Student: What is the target?

Tutor: A phospholipid/glycerol acyltransferase from Cytophagales, possibly just one domain of it. The site combines a hydrophobic, phenylalanine-rich surface with a nearby loop carrying positive charges.

Student: The target sequence is: MEALYIWWFKSKGWKIIGDIDPGLKKAMIAVAPHWKSEDFFVGLASRALLKRRISFFGKAELFKPPFGFIFRALGGIPVDRTRKGNLVEQQIYTIKGLDEALISLAPEGTRKDVGRLRSGFYYIAVGAEMPIIRVGFDYERKEVLIAEPFYPSGDFKKDMMTYFVPFYERIGGPQKSWIARYREGIFDH

The starting binder, a 67-residue minibinder, is: GLEEIIEMLEEILEHTKSPRIRAAIIEAIRRIRKRYPEIVENGEDDEDEDEELIMIAAAVAAAAANQ

Co-folded model of the target and the binder:
């Protein structure tokens, strides 16, 4: 039986294009562009339709009553965000201790336009030795596009130009400033 | 926006039987309503707070749909 969320997703005309290899145990799932409040609902419906346990890191406060059991059921993993350098290491350590770790996040970090991505997701994937899966929410076509995974080379700039820019520039919706800047080789400021 | 999310949560609450999930929906609505006057009066722009509220609303709605 499909959840009401799946019915809503389909009734609005949304489709998932692509899939996640059933044999793939660990990956960083990068979702962009992030600009609508509906992104969370589209993401939850996509998760349900893919039938994979897709996790995320969240503020420890979310795991307190009354929401804690819900966020844990959704695959949420609490993190201590008071120490920046330790956050990436903490996340890598956690991922390495899991049998399966499909981790989703929005590298933009906000629904506002940004001139660069937060790079933490990339270095988590490098440190955890797992591939990155690009996911696009295309509101113009009502498509959740799932790209083939790629293993990061360790060269952030090269991988952004090779994999992220070509994929996300084709996603219908806002053309975030980071896309144009990265296309031109501008990764700072 | 947040008004539409409150209306959605109130409808979901009417059809939700689980006490734990009902309590979570009620708290989500309470937090959004507490934030709502600030948005209406002066266009409060604490985007991080609104982001968290929307995520909570989506989570409780998903929980209700799975019961």

How do they meet?

Tutor: Every structure and binding effect here is a computed prediction, not a measurement. The binder's second helix lies against target P66, F67 and F69. Its third covers target F40, F41, L62, I70 and F71, with glutamates reaching target K59 and the T110 to K112 loop. Each variant makes swaps in the template, the best binder so far.

Student: Is M55L with A58N and A61T an upgrade?

Tutor: Yes, a predicted upgrade, and it becomes the template. Leucine at 55 keeps methionine's contacts with target F40 and F71 but gives up L62. Asparagine at 58 adds target F40 to alanine's F41, and threonine at 61 settles against F41, which alanine only grazed. The binder's A62 backbone gains a hydrogen bond to target Y5, though binder M8 and E51 lose some contacts. Fuller coverage of the rings may help, but no swap can take the credit alone.

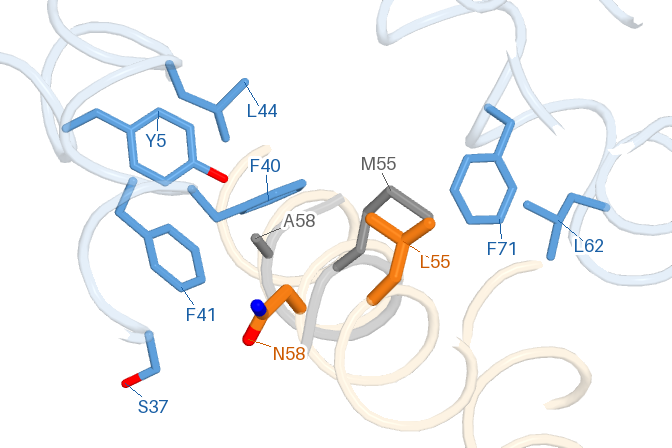
M55L and A58N near target F40, F41, L62 and F71, with old side chains gray, new ones orange and target residues blue. Dashes in these pictures mark polar contacts in a single prediction; a bond that most other predictions lack is treated as absent in the text.

Student: Are A24R, E51K, N58M and N66Y tolerated without loss of affinity?

Tutor: No, predicted affinity falls sharply, and no reliable binding pose emerges. In the template, binder E51 forms a salt bridge with target R111, so lysine would put like charges together. Arginine at 24 may also crowd target P66 and F67.

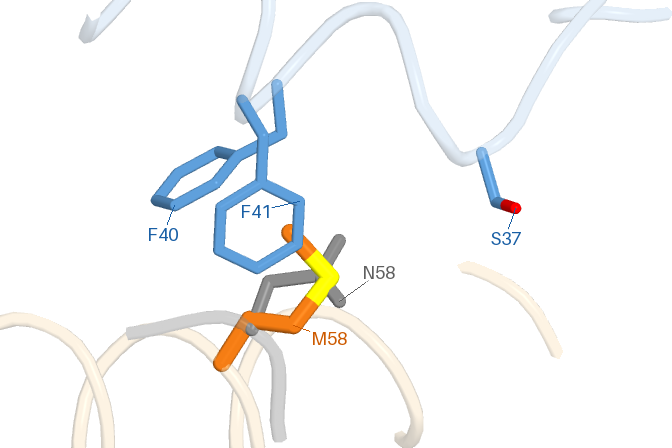
N58M, overlaid on the template's pose, with target S37, F40 and F41.

Student: Where does the variant with R20A, A23P, A28G and Q67M land relative to the template?

Tutor: Far below it in the predictions. The contacts change little: binder position 20 still meets target F69, 23 still skims P66, and 67 now brushes M1. Glycine at 28 nearly loses target F67. Proline and glycine both tend to destabilize helices, so the second helix itself may suffer.

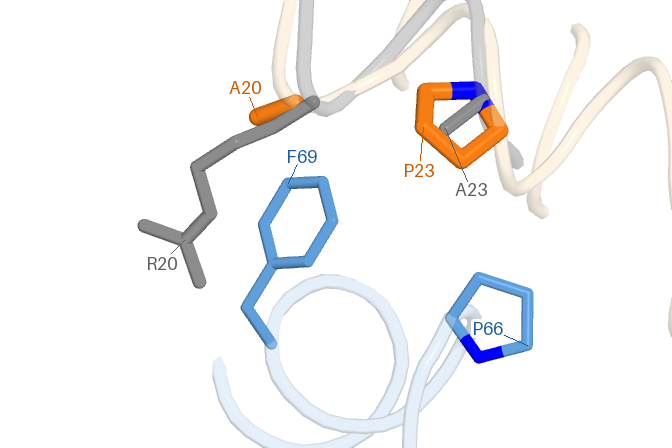
R20A and A23P with target P66 and F69.

Student: Assume R20K, A23V, I56F and A62G are introduced. Is binding predicted to drop?

Tutor: Yes, steeply, with no dependable pose. The template's I56 nestles among target L62, F67 and F71, where a rigid ring may not fit. Glycine at 62 also removes the methyl group resting on target Y5.

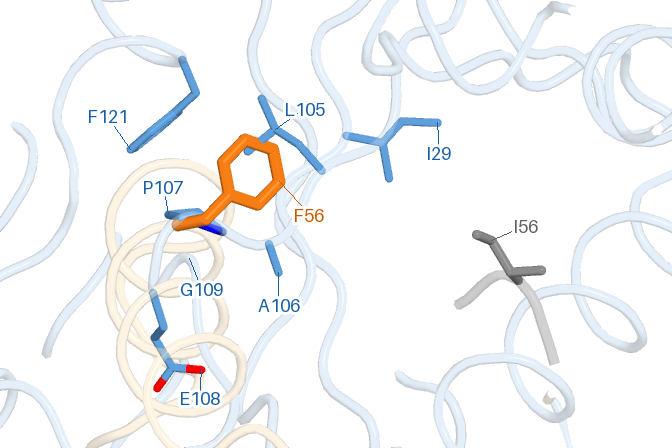
I56F, overlaid on the template's pose, with target residues including I29, P107 and F121.

Student: Is A24P with E51D, N58A and T61V an upgrade?

Tutor: No, a large predicted downgrade. Proline at 24 trades target P66 for F69 and I70 while keeping F67. Aspartate at 51 retains the bridge to target R111 and adds a hydrogen bond to H34. Valine at 61 stays on target F41, but alanine at 58 loses F40, and the hydrogen bond to Y5 goes. A proline within the helix could outweigh the new contacts.

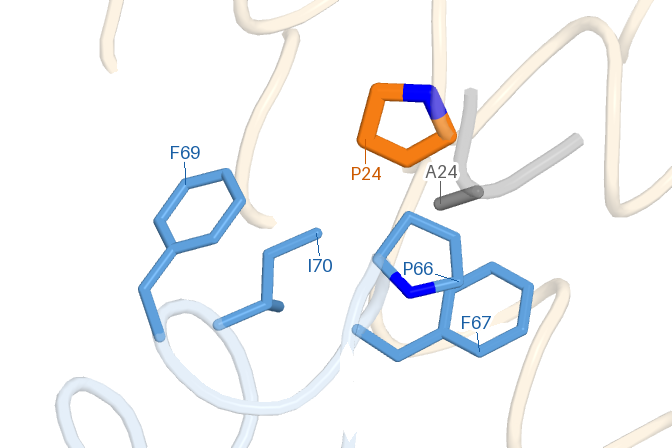
A24P with target P66, F67, F69 and I70.

Student: Can the binder take R31V, L55V and A65L without losing affinity?

Tutor: No, predicted affinity is much lower. Valine at 31 no longer reaches target F67, and valine at 55 keeps F71 but loses F40. Leucine at 65 leans on target L4, while the hydrogen bond to Y5 disappears. The valines are probably too short for these gaps.

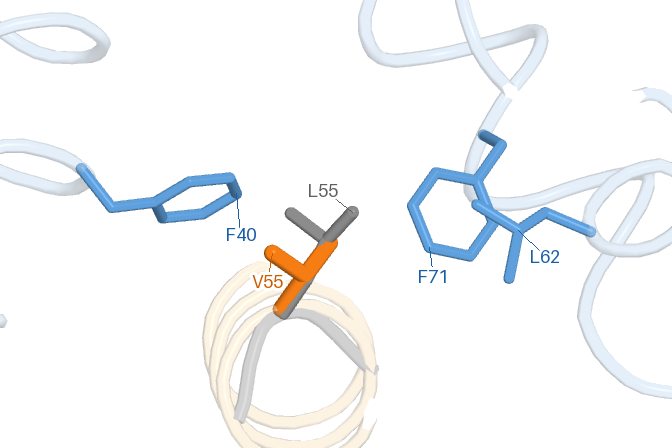
L55V with target F40, L62 and F71.

Student: Where do E47W, E52A and A63L put the design?

Tutor: Far below the predicted level of the template, without a trustworthy pose. The swaps remove the acid beside target K112 and the salt bridge to K59, and add bulk against I70. Lost charge pairing and crowding are both plausible causes.

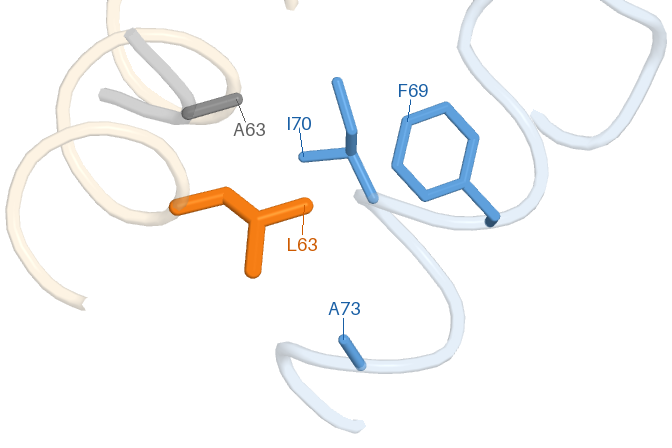
A63L with target F69, I70 and A73.

Student: Suppose we introduce E27R, E52D, N58S and V60A. Is binding predicted to drop?

Tutor: Yes, greatly, and the pose is uncertain. Aspartate at 52 keeps its charge but may not reach target K59. Smaller residues at 58 and 60 could leave gaps at target F40, F41 and F67, and position 27 reverses its charge beside P66 and F67.

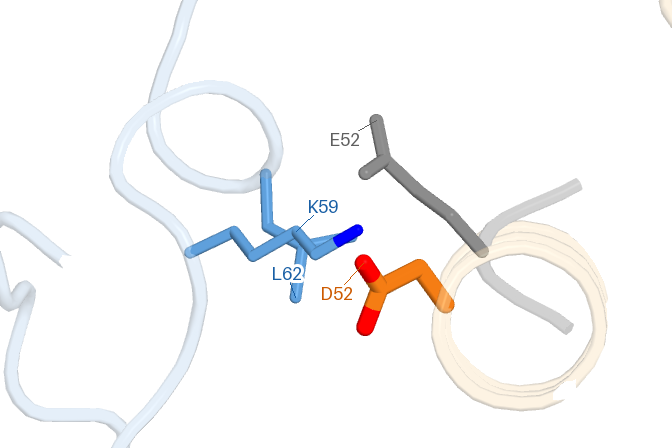
E52D with target K59 and L62.

Student: Would A23E, E47D, I56L and N58A be an upgrade?

Tutor: No, a predicted downgrade. Glutamate at 23 now lies against target P66, and aspartate at 47 adds a salt bridge to R111 and hydrogen bonds to that loop. However, leucine at 56 loses target L62, and alanine at 58 exchanges F40 for L44. Binder A24 leaves target P66, and the hydrogen bond to Y5 is lost. The polar gains apparently do not make up for these changes.

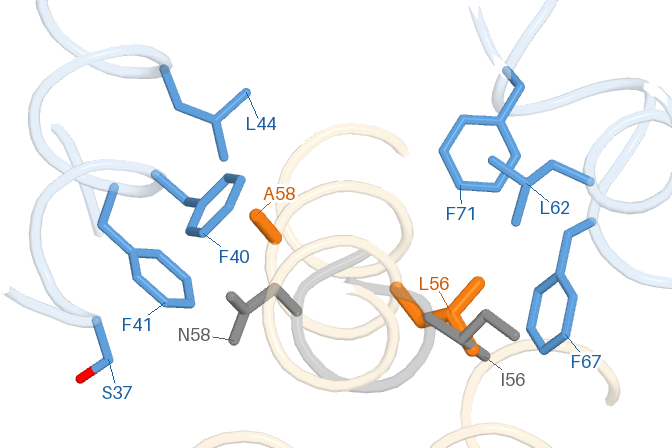
I56L and N58A with target F40, F41, L44, L62, F67 and F71.

Student: Are R31A, E51K, I54V and A62K tolerated?

Tutor: No, predicted affinity drops heavily, and no pose is convincing. Lysine again replaces the glutamate paired with target R111, suggesting repulsion. The variant also shortens the side chains touching target F67 and R111 and puts a long one by Y5, so the blame cannot be assigned.

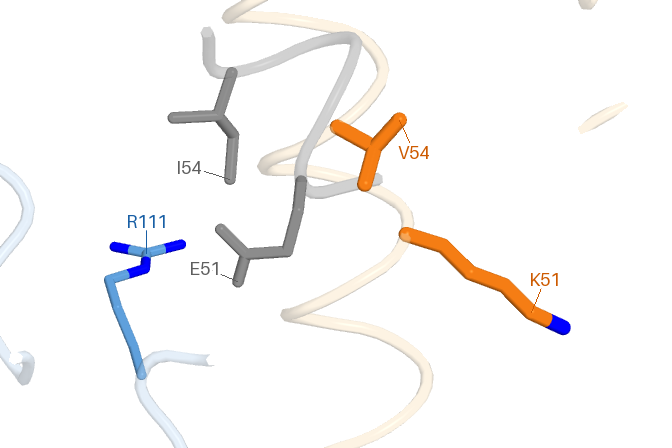
I54V and E51K, overlaid on the template's pose, with target R111.

Student: Where does the variant with R33K, D48E, E49K and L55M land?

Tutor: On par in the predictions, so the template stays. Binder positions 33, 48 and 49 have no lasting contact with the target before or after. Methionine at 55 keeps target F71 but loses F40. Since valine loses F40 too, that loss alone probably does not explain the R31V, L55V and A65L result.

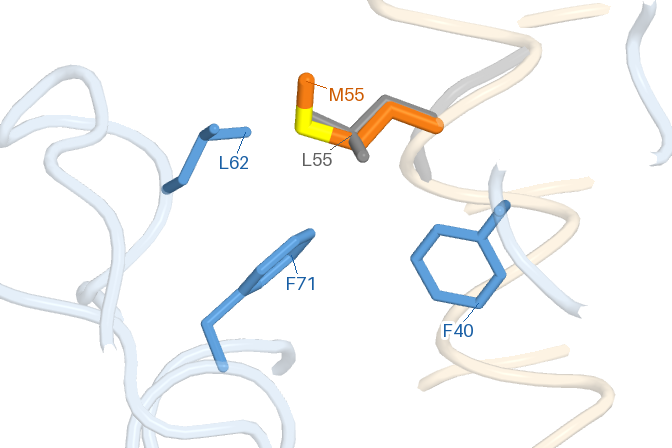
L55M with target F40, L62 and F71.

Student: With I21L, I54M, A59Y and T61I, is binding predicted to drop?

Tutor: Yes, by a wide margin. Tyrosine at 59 extends beyond target F71 to L44, F56 and L74. Methionine at 54 moves from target R111 to S37 and F40, and isoleucine at 61 stays on F41. Meanwhile, leucine at 21 only grazes target F69 and I70, and binder A24 loses P66. The added bulk may shift the second helix away, though the contacts do not settle this.

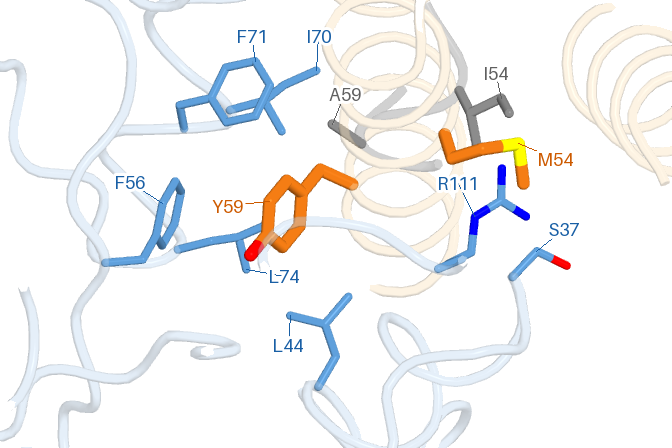
A59Y and I54M with target S37, L44, F56, F71, L74 and R111.

Student: Is I56P with N58Q and N66Y an upgrade?

Tutor: No, a severe predicted downgrade, lacking a credible pose. Proline removes the isoleucine touching target L62, F67 and F71, and it cannot donate the backbone hydrogen bond a helix needs. It is the likeliest culprit, although larger residues beside target F40, F41 and Y5 may contribute.

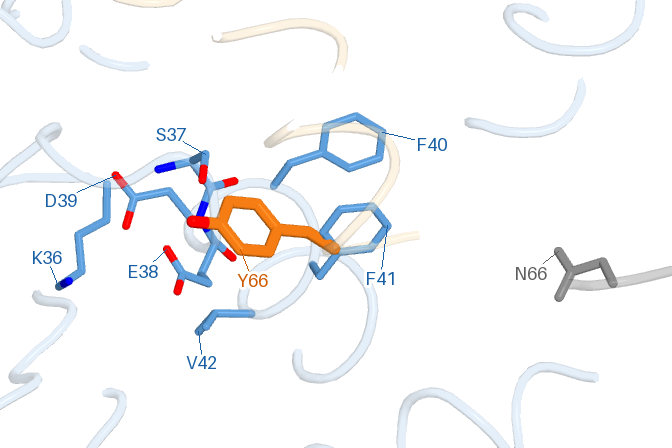
N66Y, overlaid on the template's pose, with target K36 through V42.

Student: Does affinity survive A24V, A28D and A65R?

Tutor: No, it is predicted to fall a long way, and the binder finds no clear placement. The template's A24 and A28 both sit against target F67. Valine may crowd that ring, and aspartate would press a charge onto it. Position 65 is peripheral, just brushing target L4 and Y5.

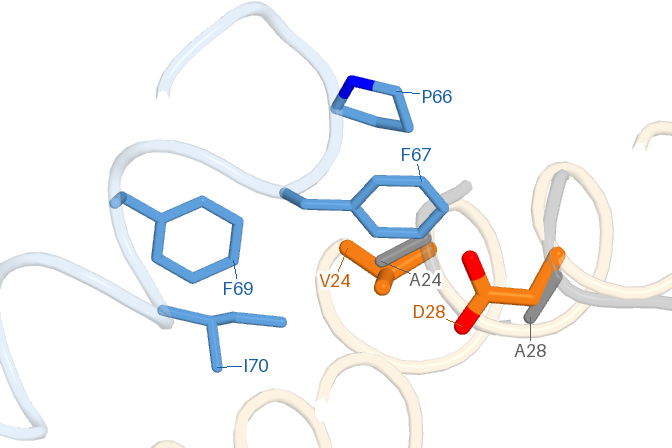
A24V and A28D with target P66, F67, F69 and I70.

Student: Where does the variant with R20Q, E51D and A62R fall?

Tutor: Far below the template, by prediction, with its pose unresolved. Glutamine alters the contact with target F69, aspartate shortens the acid facing R111, and arginine may crowd Y5. Aspartate at 51 reaches target R111 in an earlier variant, so reach alone is a doubtful explanation.

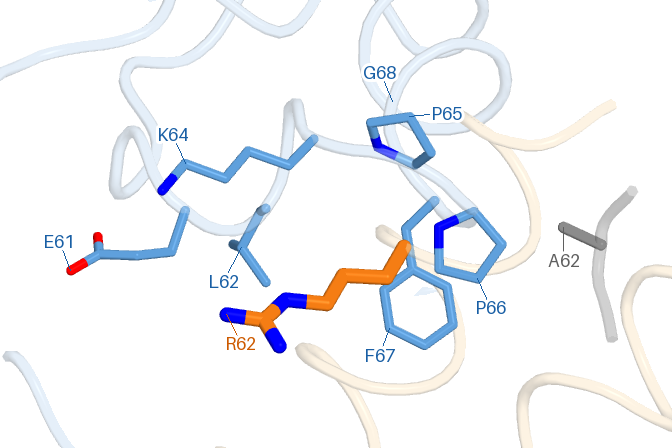
A62R, overlaid on the template's pose, with target residues including E61, L62, P66 and F67.

Student: Assume E3L, H15R, E38R and I54E are introduced. Is binding predicted to drop?

Tutor: No, it is predicted to rise, and this becomes the template. Isoleucine at 54 merely rests against target R111, whereas glutamate forms a salt bridge with it. Binder E51 also gains a hydrogen bond to target T110. Charge pairing is the natural inference, but the other swaps, which make no steady target contact, could act through the binder's fold or overall charge.

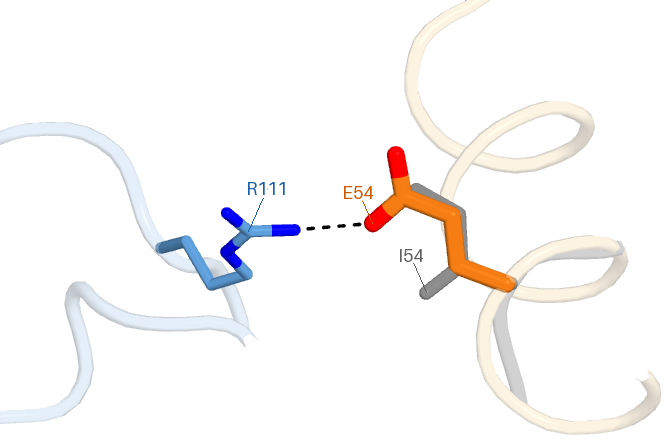
I54E with target R111.

Student: Which design is best overall?

Tutor: That last variant, which carries M55L, A58N, A61T, E3L, H15R, E38R and I54E. It is predicted to bind better than the start, with a confidently modelled interface. Its sequence is: GLLEIIEMLEEILERTKSPRIRAAIIEAIRRIRKRYPRIVENGEDDEDEDEELELIANAVTAAAANQ

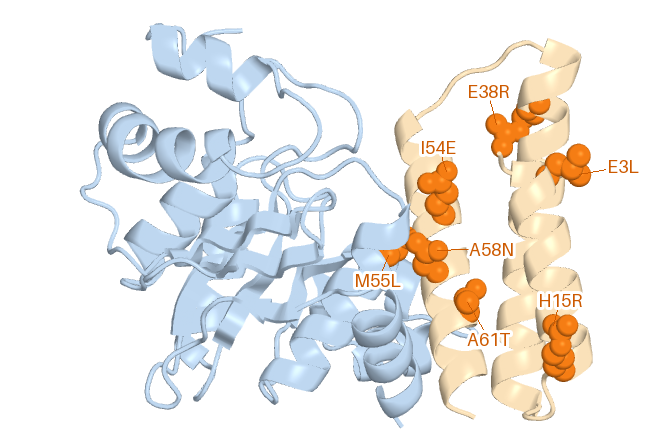
The final complex, with the target pale blue, the binder pale orange and side chains that differ from the start as orange spheres.

Student: So what does this target want from a binder?

Tutor: The predictions favor a close-fitting hydrophobic core with acids along its edge. Binder I56, A59, V60 and A63, with leucine or methionine at 55, cover target F71, L62, F67 and I70. Binder N58 and T61 supply modest side chains against target F40 and F41. On the second helix, small A24 and A28 sit against target F67, flanked by longer E27 and R31, while R20 and I21 meet target F69. Glutamates at binder positions 47, 51, 52 and 54 suit target K112, T110, K59 and R111, respectively.

The predictions disfavor variants with proline or glycine inside the contact helices, positive charge facing target R111, or bulk in place of the interface alanines. Because swaps come in groups, these are trends rather than verdicts on single residues.